# Fitting a helical minibinder to a GNAT acetyltransferase

A cysteine sits on a surface helix of the target, a GNAT-family acetyltransferase from Bacillota, offering a binder a small, largely nonpolar side chain to rest against. Alanines lie nearby, along with a loop rich in acidic residues.

Target sequence: MITIQPVEMKDIKELAALEACCFPKEEAADEQVLRQRACAFPDSFLVMKRDGAVIGMINGCVSNASVIHDEMYADAALHEPEGRYQTVFGLDVHPDVQHRGYAQMLMHALIERAKQANRAGLVLTCKEQLVSFYKQFGFQNMGVSASVHGGAVWYDMLLKLA

Starting design, an 81-residue minibinder: SKIDFRELQRIYHKLRRVLKKKAEKDPKYEEVLKEAKNLYKEAMNTYIDMVYAGDEEDEEALKILEEIKDILQKLLEKYEQ

Here is the predicted structure of the unmutated complex.
């Protein structure tokens, strides 16, 4: 059985392991950061489980900025519950179960929550190879980001909601 | 005497909105905003430690959380005017 639910503190150890499997060390959020995010914005921190086991997550704070700023990744106190934009800091699917539509399910779940909260849009940054993946949801490529998170080159992506 | 951490969060987020608006007009409020954020971070870390340890009766942690909530509430009342 597949479930997508807001994060609980009991999930954090499994989520930290998932994050470490999905991202290089320079980009991966550590367990302490994930705990702070779960405390600050659990309603936009969604966990996918298959038969009770964590297989994916999507998380991001809410902000009035229409781009992600690097300080947002580490500072959960910047979350603005009534902000205009839903950010996406990470979209993780365990490598063993990728290419099964799970990432799409997670993204659709967060988009639906953003619509229900009357957000103006969603924002994220991604590496070039993922631009076409995010375009399928209606994200626009806004060009090379000012972000230097993890020492990588990023592209700013914006999904406008009506 | 359990702490309602959600209420602490609501107080902080309202206070932050008020202080950000004031700081746009008068930069002296940036220091108050910074102080409020630091108090909130202390509250988050205290709450996380309590919940992660499974010790919701940690009297020292509950006292810290209640003191921070009271400080944030007084700041909100002062600047909401």
């Amino acid at each position: 059985m597949i479930t997508i639910q807001p994060v609980e503190m009991k999930d954090i150890k499994e989520l930290a392991a998932l994050e470490a499997c999905c991202f290089p060390k320079e980009e991966a959020a550590d367990e302490q950061v994930l705990r702070q995010r779960a405390c600050a914005f659990p309603d936009s921190f969604l966990v996918m489980k298959r038969d009770g086991a964590v297989i994916g997550m999507i998380n991001g704070c809410v902000s009035n900025a229409s781009v992600i700023h690097d300080e947002m990744y580490a500072d959960a106190a910047l979350h603005e519950p009534e902000g205009r934009y839903q950010t996406v800091f990470g979209l993780d699917v365990h490598p063993d179960v990728q290419h099964r539509g799970y990432a799409q399910m997670l993204m659709h779940a967060l988009i639906e929550r953003a619509k229900q909260a009357n957000r103006a849009g969603l924002v994220l940054t991604c590496k070039e190879q993922l631009v076409s993946f995010y375009k399928q949801f209606g994200f626009q490529n806004m060009g090379v980001s000012a972000s230097v998170h993890g020492g990588a080159v990023w592209y700013d992506m914006l999904l406008k909601l009506a | 005497s359990k702490i309602d951490f959600r209420e602490l969060q609501r107080i902080y987020h309202k206070l932050r909105r008020v202080l950000k608006k004031k700081a746009e007009k008068d930069p002296k409020y940036e220091e108050v905003l910074k102080e409020a954020k630091n108090l909130y971070k202390e509250a988050m870390n205290t709450y996380i430690d309590m919940v992660y340890a499974g010790d919701e009766e940690d009297e020292e942690a509950l006292k810290i959380l209640e003191e921070i909530k009271d400080i944030l509430q007084k700041l909100l009342e002062k600047y909401e005017q």

All structures and binding effects described here are computed, not measured.

At the start, the binder's Phe5, Met44 and Ile48 surround that cysteine, the target's Cys39. Binder helix 1 presents basic residues to the target's Glu80 and Glu82, while helix 2 runs from the target's Asp75 and Ala77 across to its Arg35 and Met9. All mutations are in the binder, and each variant is built on the best design so far.

## 1. Y12F, R17Y, K37L, M44L

Swap in Y12F, R17Y, K37L and M44L, and the predicted result is a far weaker binder. Phe12 lacks the hydroxyl needed to hydrogen-bond to the backbone of target Ala77, and the uncharged Tyr17 and Leu37 give up salt bridges to target Glu82 and Asp75. Where Met44 spans the target's Cys39, Ala40 and Ala77, the shorter leucine reaches only Cys39. Any of these losses could contribute, and the starting design stays.

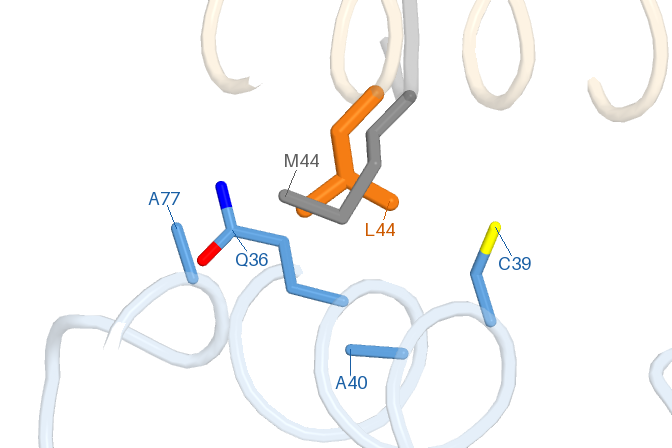
M44L beside target Gln36, Cys39, Ala40 and Ala77, with the old side chain gray, the new one orange and target residues blue. Here and below, any dashes link polar atoms that lie close in one sampled model; a bond that most other predictions lack is treated as absent in the text.

## 2. R16K, K37Y, M44L, K74E

In silico, the affinity of the R16K, K37Y, M44L, K74E variant declines relative to the starting design. Lys16 keeps the salt bridge to target Glu80, Tyr37 replaces the bridge to target Asp75 with a hydrogen bond, and binder position 74 stays out of contact. Leu44 again misses the target's alanines, making it a plausible but unproven cause. The variant is dropped.

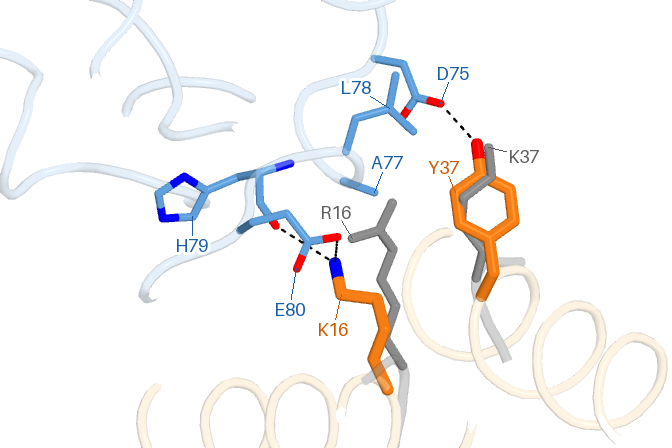
R16K and K37Y near target Asp75, Ala77, His79 and Glu80.

## 3. A61L

A61L is predicted to be favorable for binding, and it is carried forward. Position 61 lies on binder helix 3, where neither alanine nor leucine makes lasting contact with the target, so the interface offers no explanation. The larger side chain may help the binder's own helices pack together.

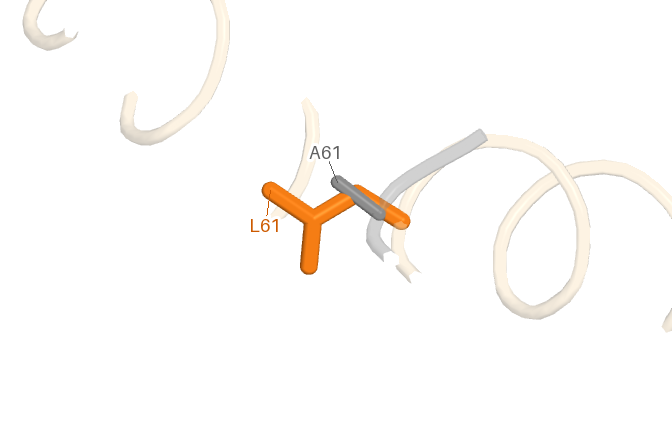
A61L, with no target residue close enough to be drawn.

## 4. K37Y, M44F, A53S, L61A

The binder is altered by K37Y, M44F, A53S and L61A, and its predicted grip loosens greatly. The complex cannot be modelled reliably, so the new contacts are unknown. L61A undoes the previous gain, and a rigid phenylalanine may fit poorly where the flexible Met44 lies across the target. The A61L design remains the best so far.

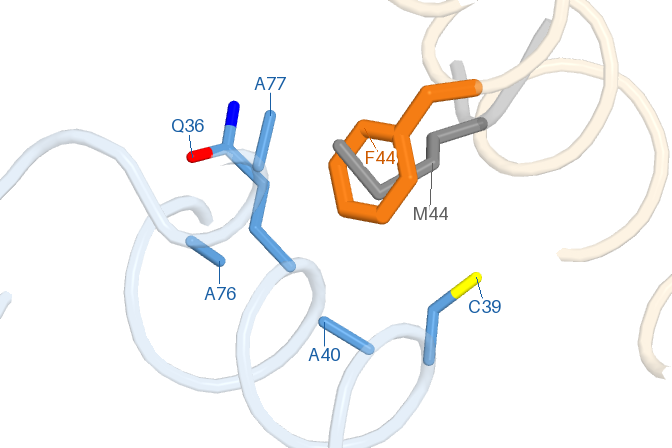
M44F near target Gln36, Cys39, Ala40, Ala76 and Ala77.

## 5. Q9K, K20E, Y40Q, I48V

Relative to the best design so far, Q9K, K20E, Y40Q and I48V are predicted to strongly disfavor complex formation, and they are discarded. With no trustworthy placement of this variant, only the old contacts offer clues. K20E puts a negative charge where lysine pairs with target Glu80. Y40Q removes a ring from target Ala77, I48V shortens a side chain covering target Arg35, Gln36 and Cys39, and Q9K replaces a hydrogen-bond partner of that cysteine's backbone.

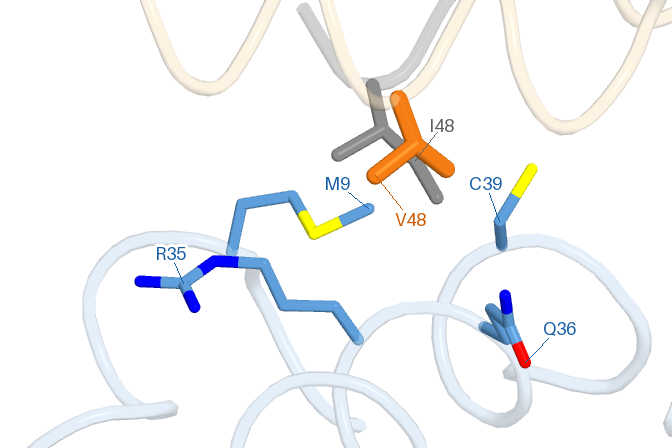
I48V near target Met9, Arg35, Gln36 and Cys39.

## 6. H13V, R16K, K41N, M44Y

Modelled with the target, the H13V, R16K, K41N, M44Y variant appears to be a much weaker binder and is set aside. Its binding geometry is also uncertain. In the parent design, His13 rests on target His79 and Pro81, and Lys41 pairs with target Asp75. Disturbing these while putting a bulky ring at binder position 44 could be costly, but the effects cannot be separated.

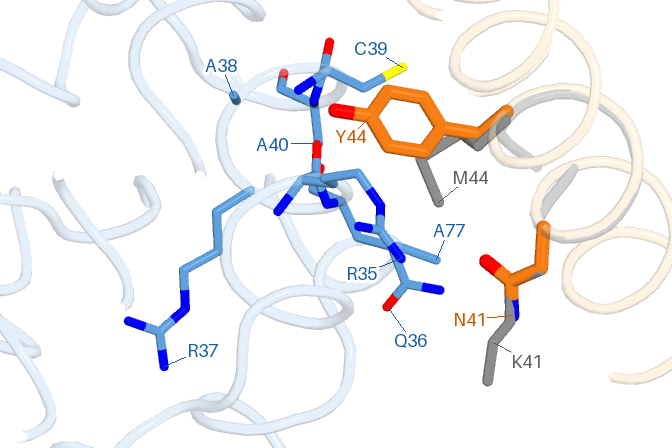
M44Y and K41N, with the variant laid onto the earlier design's pose, near target Gln36, Cys39, Ala40 and Ala77.

## 7. H13Q, N45D, Y47F

Introduce H13Q, N45D and Y47F, and predicted binding ends up weaker, so none is kept. Locally, little looks amiss: Gln13 touches target Pro81 and bonds to the backbone of target His79, Asp45 still bonds to target Gln36, and Phe47 settles against target Cys39. Elsewhere, binder Lys20 loses its bridge to target Glu80 and the hydrogen bonds from helix 1 rearrange, suggesting that this helix sits differently.

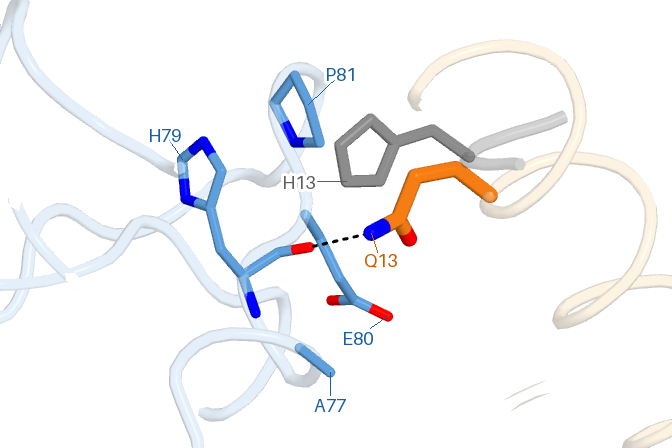
H13Q near target Ala77, His79, Glu80 and Pro81.

## 8. Q9S, Y12F, H13N

The computed affinity of the Q9S, Y12F, H13N variant falls below that of the best design so far, which stays. Ser9 seems too short to reach the backbone of target Cys39, and Phe12 only grazes target Ala77. Asn13 holds on to target Pro81 but not His79, while binder Met44 shifts from the target's alanines toward its Gln36.

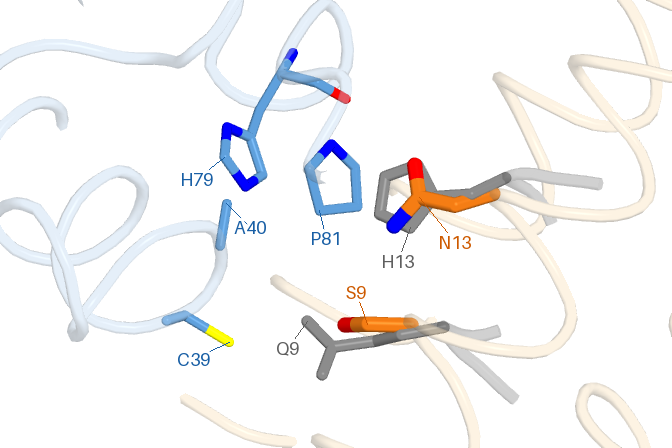
H13N and Q9S near target Cys39, Ala40, His79 and Pro81.

## 9. H13N

H13N alone is predicted to be unfavorable for binding and is not adopted. Asn13 again loses target His79. Although unmutated, binder Tyr12 loses its bond to target Ala77, and Met44 leaves target Ala40 and Ala77. The histidine ring probably fits this loop better than a small amide does, helping to seat other parts of the interface.

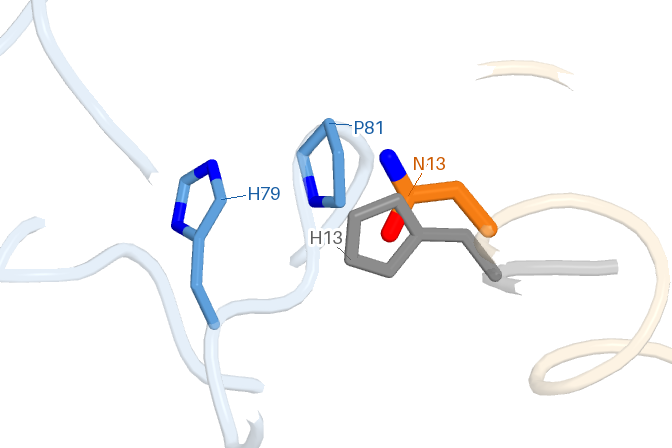
H13N beside target His79 and Pro81.

## 10. R16Y, K41W, N45S

With R16Y, K41W and N45S, the binder's modelled hold on the target becomes far looser, and the variant is dropped. Tyr16 lies against target Glu80 without arginine's charge pairing. Trp41 leaves target Asp75 and Ala77 for Gln36, which the short Ser45 no longer reaches. Aromatic packing seems a poor exchange for this set of polar interactions.

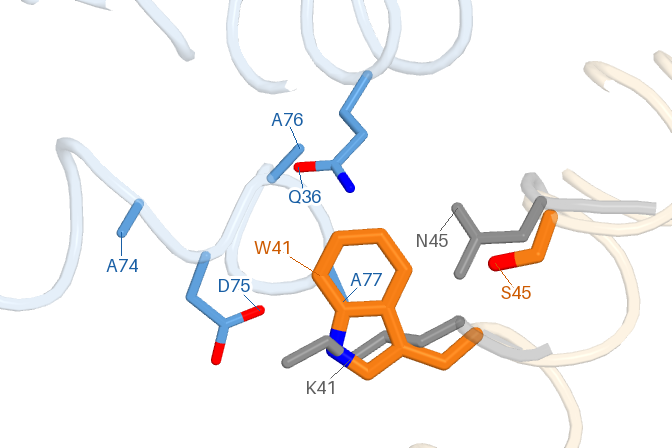
K41W and N45S near target Gln36, Asp75 and Ala77.

## 11. Q9S, R16K, R17K

Compared with the best design so far, Q9S, R16K and R17K seem to disfavor the modelled complex, and they are left behind. Both lysines preserve the salt bridges to target Glu80 and Glu82. However, Ser9 loses the backbone of target Cys39, binder His13 loses target His79, and binder Met44 loses target Ala40. Conserving charge is apparently not enough to conserve the fit.

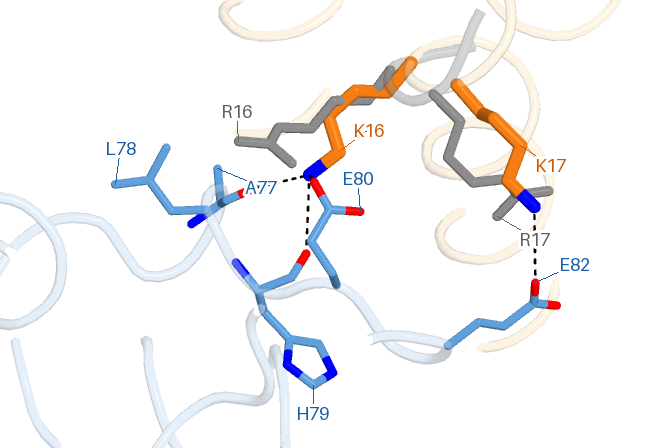
R16K and R17K near target Ala77, His79, Glu80 and Glu82.

## 12. R16N, K37Y, N45Q

In the modelled complex, the R16N, K37Y, N45Q variant appears to be a stronger binder, and all three mutations join A61L. Tyr37 trades lysine's salt bridge for a hydrogen bond to target Asp75 and lays its ring against that residue and Ala77. The longer Gln45 bonds to target Gln32 in place of Gln36. Asn16 hardly reaches target Glu80 and binder Tyr12 loses its backbone bond, so neither old interaction looks essential. K37Y also occurs in variants 2 and 4, a reminder that a group's outcome is no verdict on each member.

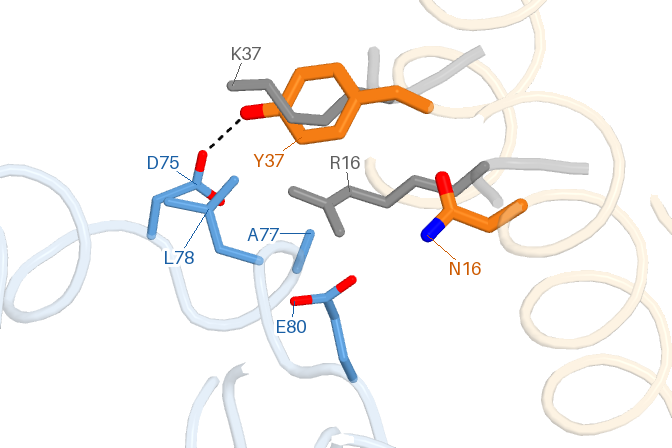
K37Y and R16N near target Asp75, Ala77, Leu78 and Glu80.

## 13. K34E, E42K, D58Q, L62I

Swap in K34E, E42K, D58Q and L62I, and the design is predicted to bind more strongly, becoming the best so far. None of these positions on binder helices 2 and 3 steadily touches the target, before or after, and binder Lys41 even loses its packing against target Ala77. The contacts do not explain the gain; altered charge distribution or internal packing might.

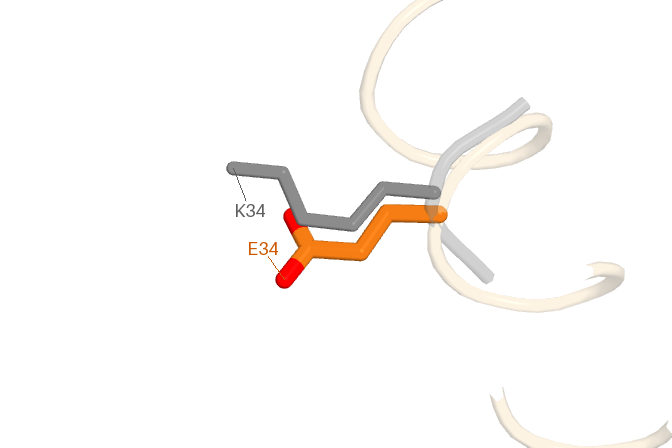
K34E, with no target residue near enough to be drawn.

## 14. I48F

In silico, I48F sharply lowers affinity relative to the best design so far, so isoleucine stays. Ile48 fits against the target helix at Arg35, Gln36 and Cys39. Phe48 keeps Arg35 but exchanges the others for target Met9, and binder His13 loses target His79. Both side chains are hydrophobic, so size and shape probably account for the difference.

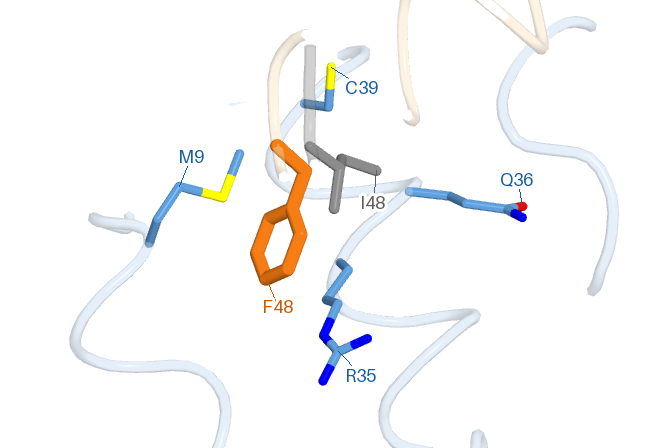
I48F near target Met9, Arg35, Gln36 and Cys39.

## 15. F5M, Y37L, Q45H

Together, F5M, Y37L and Q45H are computed to be unfavorable for binding, and they are not kept. Met5 only brushes target Cys39, while Leu37 cannot hydrogen-bond to target Asp75 and scarcely meets Ala77. His45 retains the bond to target Gln36, which is Gln45's partner in the best design so far. The replaced aromatic rings are therefore the likelier cause.

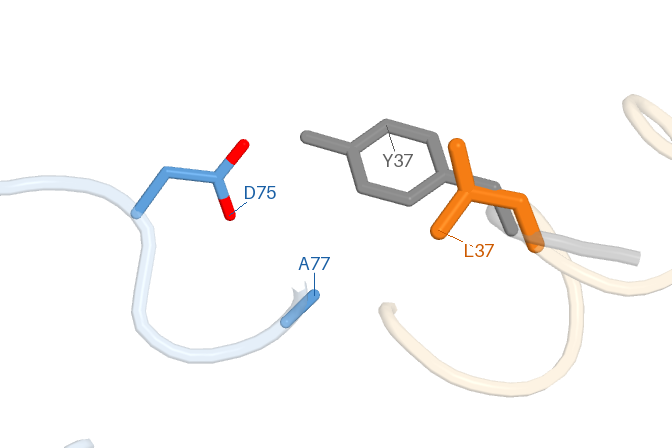
Y37L beside target Asp75 and Ala77.

## The final design and what the target wants

The overall best is variant 13, predicted to bind far better than the start through a confidently modelled interface. It carries R16N, K34E, K37Y, E42K, N45Q, D58Q, A61L and L62I.

Final sequence: SKIDFRELQRIYHKLNRVLKKKAEKDPKYEEVLEEAYNLYKKAMQTYIDMVYAGDEEQEELIKILEEIKDILQKLLEKYEQ

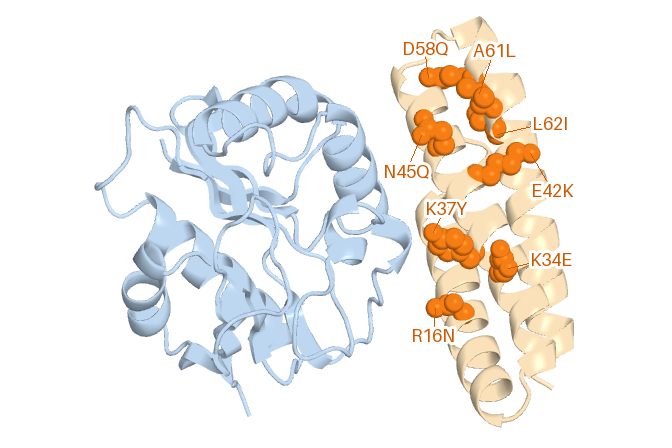
The final complex, with the target pale blue, the binder pale orange and side chains that differ from the start as orange spheres.

The predictions favor a close nonpolar fit around target Cys39, supplied by the binder's aromatic Phe5, flexible Met44 and branched Ile48. The evidence is clearest at position 48, where phenylalanine alone is very costly. Every variant with leucine or an aromatic ring at 44 fares worse, though always with other mutations present.

Along the target's Asp75 to Glu82 stretch, the predictions favor binder His13 against His79 and Pro81, and argue against asparagine there. The best design also places Tyr37 and Tyr40 on target Ala77, with Tyr37 bonding to Asp75, and pairs the basic Arg17 and Lys20 with target Glu82 and Glu80. Binder position 16 need not be charged. Along the target helix, binder Gln9 and Gln45 provide hydrogen bonds that serine fails to make at either position.

The predictions thus favor keeping these shapes and polar reaches, avoiding extra bulk at binder positions 44 and 48, and also looking away from the interface, where a mutation such as A61L can improve expected binding.